# Fitting a minibinder to the loops of a TlpA protein

A tyrosine in a surface loop was the landmark of this site, with a tryptophan and a cysteine in a neighboring loop. The target was a TlpA disulfide reductase family protein from Tunicatimonas, and the binder had 67 residues. Every structure and binding outcome here was computed, not measured.

Target: MNYYLITIFSFSLMATACSRPDQSTEKAETEVSEAEVAEAATSAEIDVSSIELTDLEGNTISWESLRGKKVFLNFWATWCKPCIVEMPSMQQASEQLGEDYVFLAASYEELDKIKTFAGQRDFSFQFVHTKTPLENLNIYSIPTTFLINEEGELVETVIGSRPWNQSETINHLKNL

Starting binder: QNQYPPAPIYLIPPNGEPPPDFENMTEEEFLRYEKEFVKELRKRKPEPPEEVLRQFEEMREYVKRQQ

Folding the sequences together gives this model.
């Protein structure tokens, strides 16, 4: 009981506390500039354009083609039960957010494993493959979701399974 | 599994293989797994964040409570 609450709560704490202390480092004049450089360096450590994605036929998905839309990039694997558990709520969120969003479910696994999983499911979001090692993206656990704005910038990382279809979450995703 | 919902995240093993079944693991098996996991992490660059190691400590407590 307590471990389940702690685990669920940890994704909330990660989303709200750890990645936002940047506001407490932004103080006056030149120090603000140094804090902004530190913030930009932290954001620039994940270069979204360096993430290699292909569709399930092996065709490259270019980040240029995604400009103008928000991108929900979810990292998962077929062996990851919490990844799979959240997928119905991801589909509901994708349907509610509409054409302003692209929902991508990325796995590093072999293409035939991803195809087999996708073929047994009827999800509307797109399953994709990545060759980019997840540790190069500072991803050590899954599910992990990158929220990317219309300019192709990573604006939020969400660690852990989430009920994406809740109205508060949908409103958050709309207002990124 | 039916009595306890799965954890909301899984650590990605350094070799990319599926993780073992923690719900039926003894503490001795978990300590052996943790030792191998940390050994493999230390071969990799960049260094894994301390947060991964803290998650192992929490998982160890979970395994202990099931003994």
């Amino acid at each position: 009981m307590n471990y389940y609450l702690i685990t669920i709560f940890s994704f909330s704490l990660m989303a709200t506390a750890c990645s936002r202390p940047d506001q407490s480092t932004e103080k006056a004049e030149t120090e603000v500039s140094e804090a902004e450089v530190a913030e930009a360096a932290t954001s620039a450590e994940i270069d979204v354009s360096s993430i290699e994605l292909t569709d399930l036929e092996g065709n490259t998905i270019s980040w240029e083609s995604l400009r103008g839309k928000k991108v929900f990039l979810n990292f998962w694997a077929t062996w990851c039960k919490p990844c799979i558990v959240e997928m119905p709520s991801m589909q509901q969120a994708s349907e509610q957010l509409g054409e302003d969003y692209v929902f991508l479910a990325a796995s590093y696994e072999e293409l035939d494993k991803i195809k087999t999983f996708a073929g047994q499911r009827d999800f509307s979001f797109q399953f994709v493959h990545t060759k980019t090692p997840l540790e190069n993206l500072n991803i050590y656990s899954i599910p992990t979701t990158f929220l990317i704005n219309e300019e192709g910038e990573l604006v939020e990382t969400v660690i852990g399974s989430r009920p994406w279809n809740q109205s508060e979450t949908i409103n958050h995703l709309k207002n990124l | 599994q039916n009595q306890y919902p799965p954890a909301p995240i899984y650590l990605i093993p350094p070799n990319g293989e599926p993780p073992p079944d923690f719900e039926n693991m003894t503490e001795e098996e978990f300590l052996r797994y943790e030792k191998e996991f940390v050994k493999e992490l230390r071969k990799r660059k960049p260094e894994p964040p301390e947060e991964v190691l803290r998650q192992f400590e929490e998982m160890r407590e979970y395994v202990k409570r099931q003994q």

The binder laid an extended loop across the site, backed by two helices. Each mutant was compared with the best design so far, the parent. Replaced residues always belong to the binder, and the partners they touch belong to the target.

## 1. Y10W and L11M

In the binder's loop, Y10 lay against W79, C80 and P82 and hydrogen-bonded to I142, backbone to backbone. L11 touched Y140. Replacing both was predicted to be strongly favorable, making this the parent. Both kept their partners, but the binder shifted, bringing A7 onto the target's G160 and P8 onto its P82 and S161. That added surface may explain the gain, though neither replacement was tested alone.

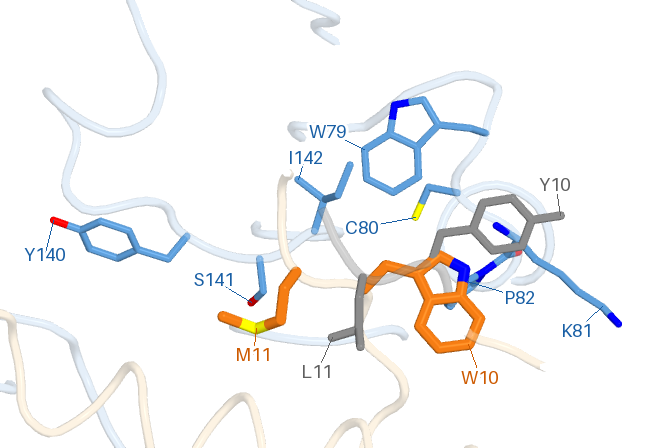
Y10W and L11M near W79, P82 and Y140, with old side chains gray, new ones orange and target residues blue. Dashes in these pictures mark polar contacts in a single prediction; the text goes by what most predictions agree on, which may be fewer bonds.

## 2. P5Y, W10Y and N15D

Loop residues P5 and N15 had no lasting partners, while W10 lay on W79, C80 and P82. Under these replacements, modelled binding was much worse. Y10 kept those contacts, but the binder's A7 and P8 left G160 and S161, a plausible cost.

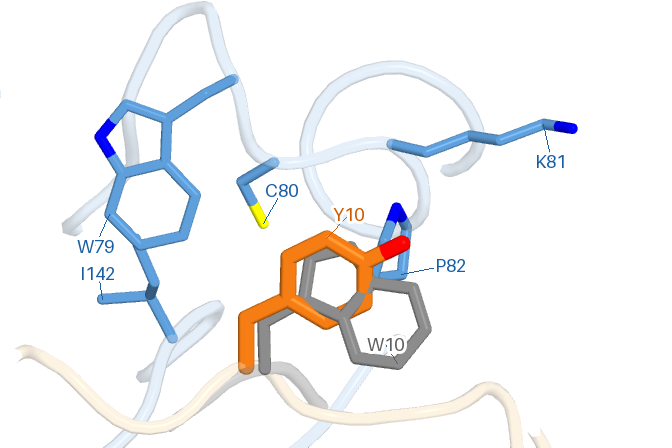
W10Y beside W79, C80 and P82.

## 3. P13F, L41G and R54Y

P13 rested on W79, L41 in the first helix on Y140, and R54 in the second on the target's Y3 and Y4. The predicted hold became far looser. No reliable binding arrangement emerged, so the cause stayed unclear.

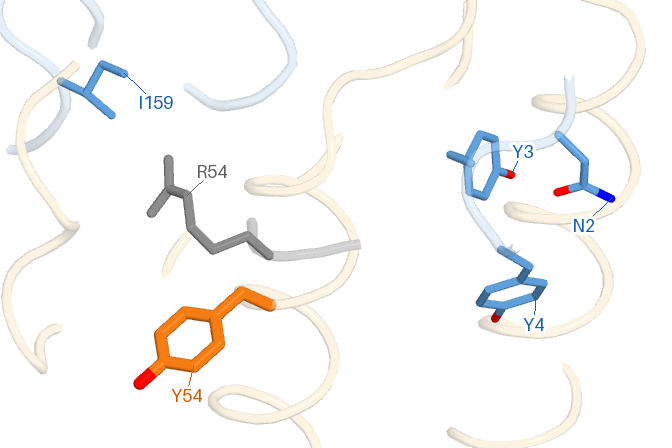
R54Y near the target's Y3 and Y4.

## 4. P5Y

Here P5, which had no regular partner, changed alone. Against the parent, P5Y sharply lowered predicted affinity. Tyrosine found no partner either, and A7 and P8 again left G160 and S161. Perhaps proline's rigid ring had helped position this stretch in that parent.

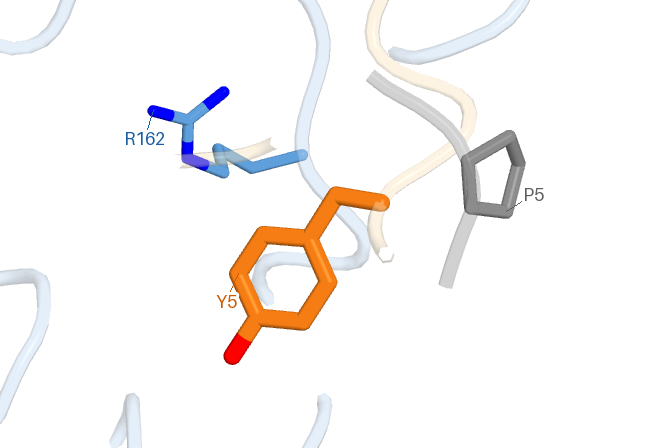
P5Y with the target's R162.

## 5. P5Y, W10Y and F30L

Neither P5 nor F30, in the first helix, steadily touched the target, and W10 still covered W79, C80 and P82. The computed outcome was an improvement, and all three replacements were carried forward. Y10 kept those partners, and Y5 and L30 gained none. The binder shifted, but the contacts did not explain the gain. P5Y's effect apparently depended on its company.

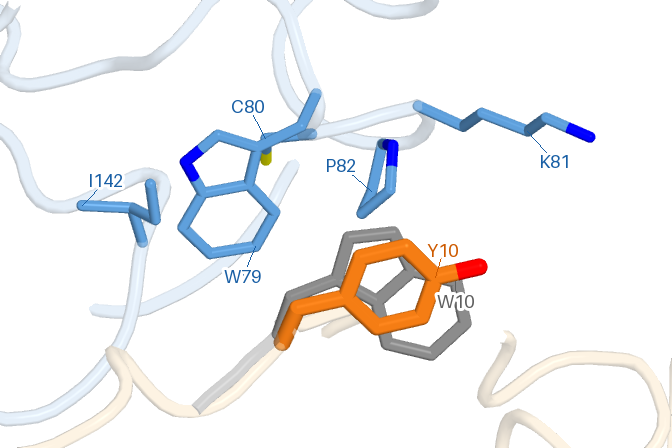
W10Y near W79, C80 and P82, with the old binder laid onto the new pose.

## 6. P8K, K45E and V52L

P8 sat on S161, sharing a backbone hydrogen bond. K45, between the helices, touched E135 and hydrogen-bonded to Y140, which V52 also touched. In simulations, this mutant bound far less favorably than the parent. Its placement was uncertain. Glutamate near the acidic E135 may have been repelled.

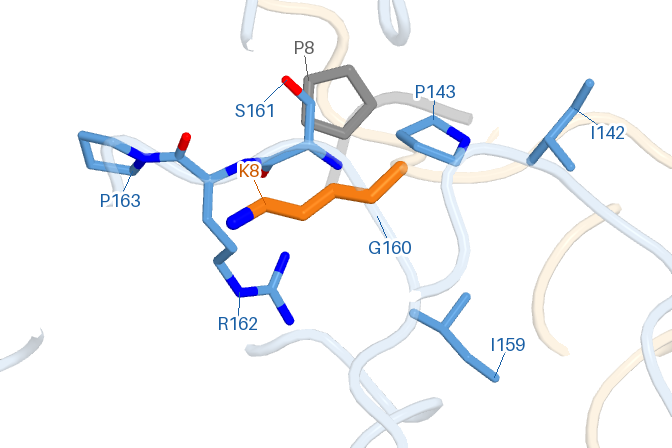
P8K near S161 and R162, laid onto the earlier design's pose.

## 7. P8G, L41Y and K45M

P8 held S161, L41 leaned on Y140, and K45 reached both E135 and Y140. Replacing them was predicted to be highly unfavorable. The binder found no dependable position. Glycine could have loosened the loop, and methionine lacked lysine's charge and hydrogen-bonding tip.

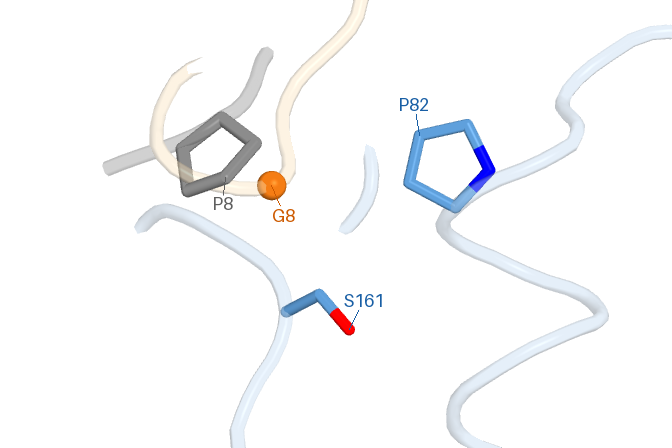
P8G beside P82 and S161.

## 8. N2P, K45H and K64E

N2 and K64, near the binder's ends, had no steady partners, whereas K45 bridged E135 and Y140. Under this trio, computed binding was much worse. H45 hydrogen-bonded to E135 but not Y140, perhaps being too short. In the shifted complex, the binder's M11 also left Y140, and its E23 lost a salt bridge to K81.

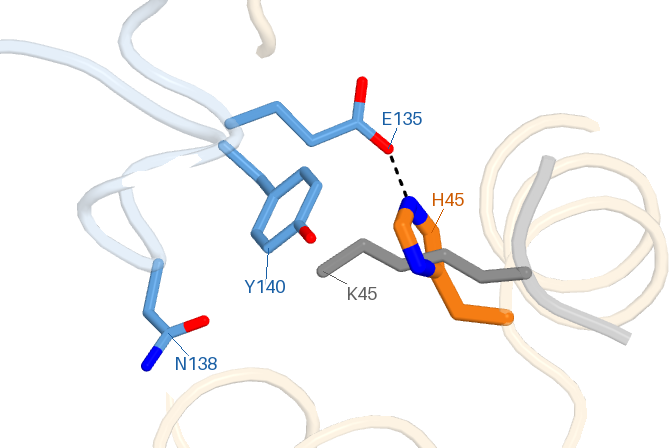
K45H among E135, N138 and Y140.

## 9. P13A and E58K

P13 lay against W79, while E58, in the second helix, had no lasting contact. These replacements greatly loosened the predicted hold. A13 lost W79, and the binder's P8, I9 and I12 shed contacts too. Proline rings stack well on tryptophan, so alanine was the likelier culprit.

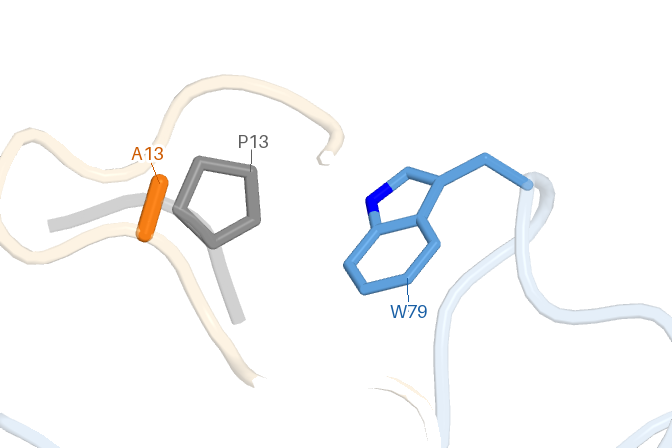
P13A beside W79.

## 10. P49V

P49, early in the second helix, touched Y140. Relative to the parent, P49V raised predicted affinity, and it was kept. Valine itself made no steady contact. Instead, the binder's P48 settled onto Y140, and K45 hydrogen-bonded to the backbone of E135. Removing proline probably let this corner reseat.

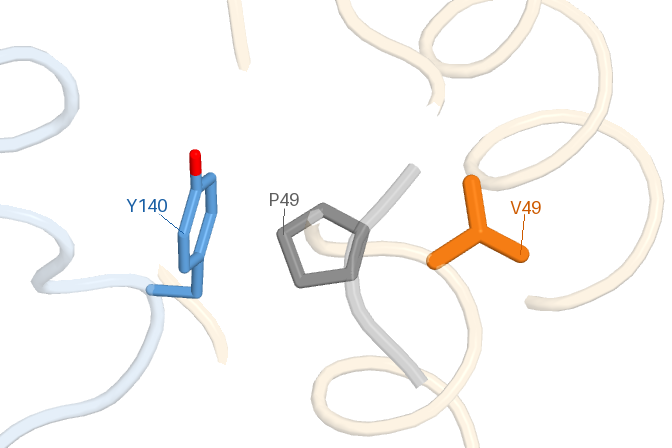
P49V near Y140.

## 11. I12W, R44Y and K45N

I12 nestled among Y108, L134 and I139 through I142, with a backbone hydrogen bond to Y140. R44 formed a salt bridge with E135, and K45 bonded to E135 and Y140. The modelled outcome was a heavy loss. No trustworthy complex emerged. Tryptophan may have overfilled the pocket, and both positive charges beside E135 were gone.

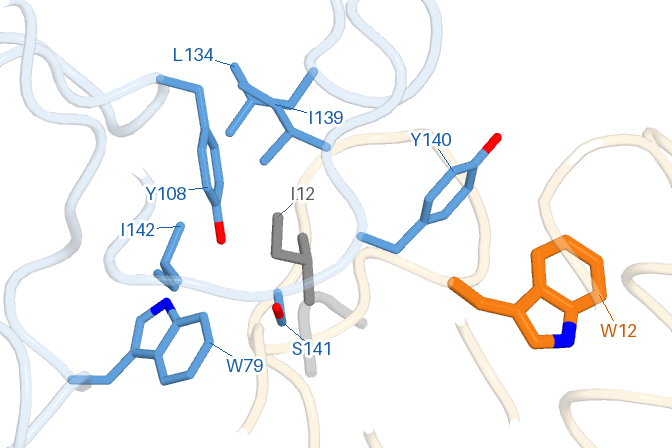
I12W near Y108, L134 and I142, laid onto the earlier design's pose.

## 12. I12F and Y33A

I12 filled that largely hydrophobic pocket, and Y33, in the first helix, had no regular target partner. In simulations, the mutant bound much less favorably. Its position was unresolved. A rigid ring might fit poorly there, or losing Y33 might have disturbed the binder's fold.

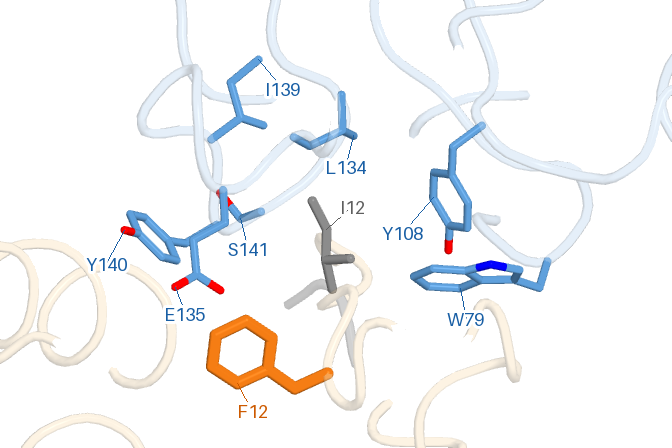
I12F near Y108, L134 and I139, laid onto the earlier design's pose.

## 13. I12M, L41R and Q55L

Besides I12 in its pocket, L41 touched Y140, and Q55, in the second helix, hydrogen-bonded to S141. The combination was predicted to be very unfavorable. Again the binder could not be placed reliably. Since flexible methionine fared like the aromatics, isoleucine's branched shape may matter, although it was never replaced alone.

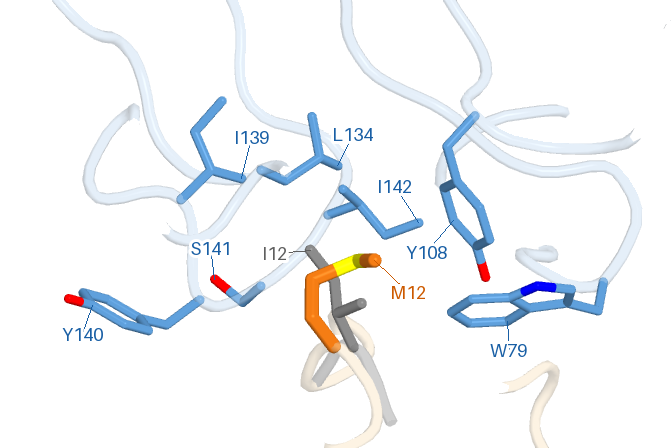
I12M among Y108, L134 and I142.

## 14. A7K, Y10Q and E23D

A7 touched G160, Y10 spanned W79 through P82, and E23 paired with K81. Under these replacements, predicted binding was worse. D23 kept the salt bridge and Q10 the backbone bond to I142, but Q10 left C80 and K81. K7 pressed against the target's R162, where like charges probably repelled.

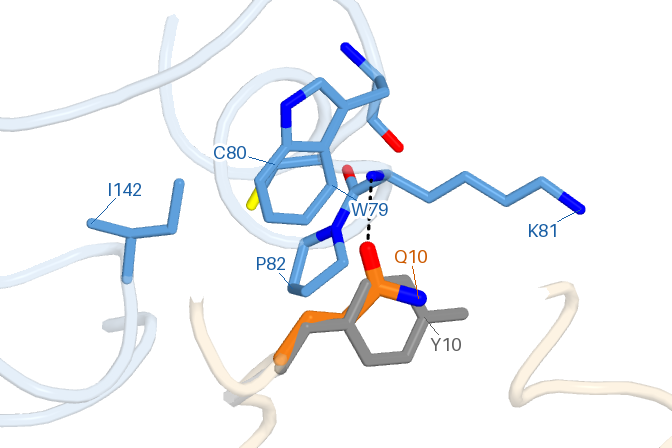
Y10Q near W79 and P82, with the old binder laid onto the new pose.

## 15. A7S, Y10F and K45R

A7 lay on G160, Y10 covered W79 through P82, and K45 bonded to E135 and Y140. The predicted hold was neither appreciably tighter nor looser, so the parent stayed. S7 only grazed S161, and F10 left C80 and K81, suggesting those contacts alone did not explain the previous loss. R45 kept lysine's hydrogen bonds and added a salt bridge to E135, possibly compensating.

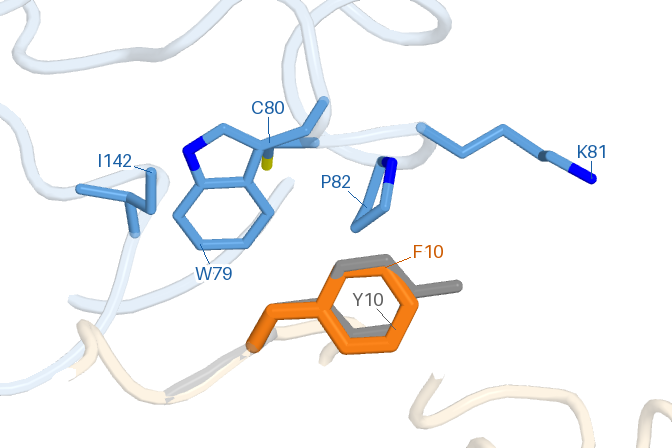
Y10F beside W79, C80 and P82.

## What the predictions favored

The best design was mutant 10, carrying P5Y, L11M, F30L and P49V, and it was predicted to bind far better than the start.

Final binder: QNQYYPAPIYMIPPNGEPPPDFENMTEEELLRYEKEFVKELRKRKPEPVEEVLRQFEEMREYVKRQQ

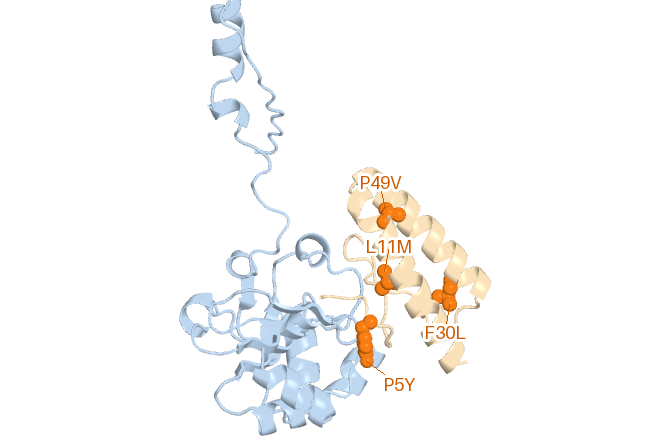
The final complex, target pale blue and binder pale orange, with side chains changed from the start as orange spheres.

The predictions favored a binder loop whose backbone paired with the target's S161, I142 and Y140 through positions 8, 10 and 12. They favored proline at 8, an aromatic ring at 10 against W79 and P82, isoleucine in the pocket at 12, and proline at 13 on W79. Nonpolar side chains at 11, 41, 48 and 52 surrounded the target's Y140, with valine preferred over proline at 49. Long, positive side chains at 44 and 45 suited E135, and an acid at 23 suited K81.

The apparent things to avoid were bulky rings at 12, a positive charge at 7 beside R162, and loss of the positive charge at 45. Those warnings came from combined replacements, so each remained an inference.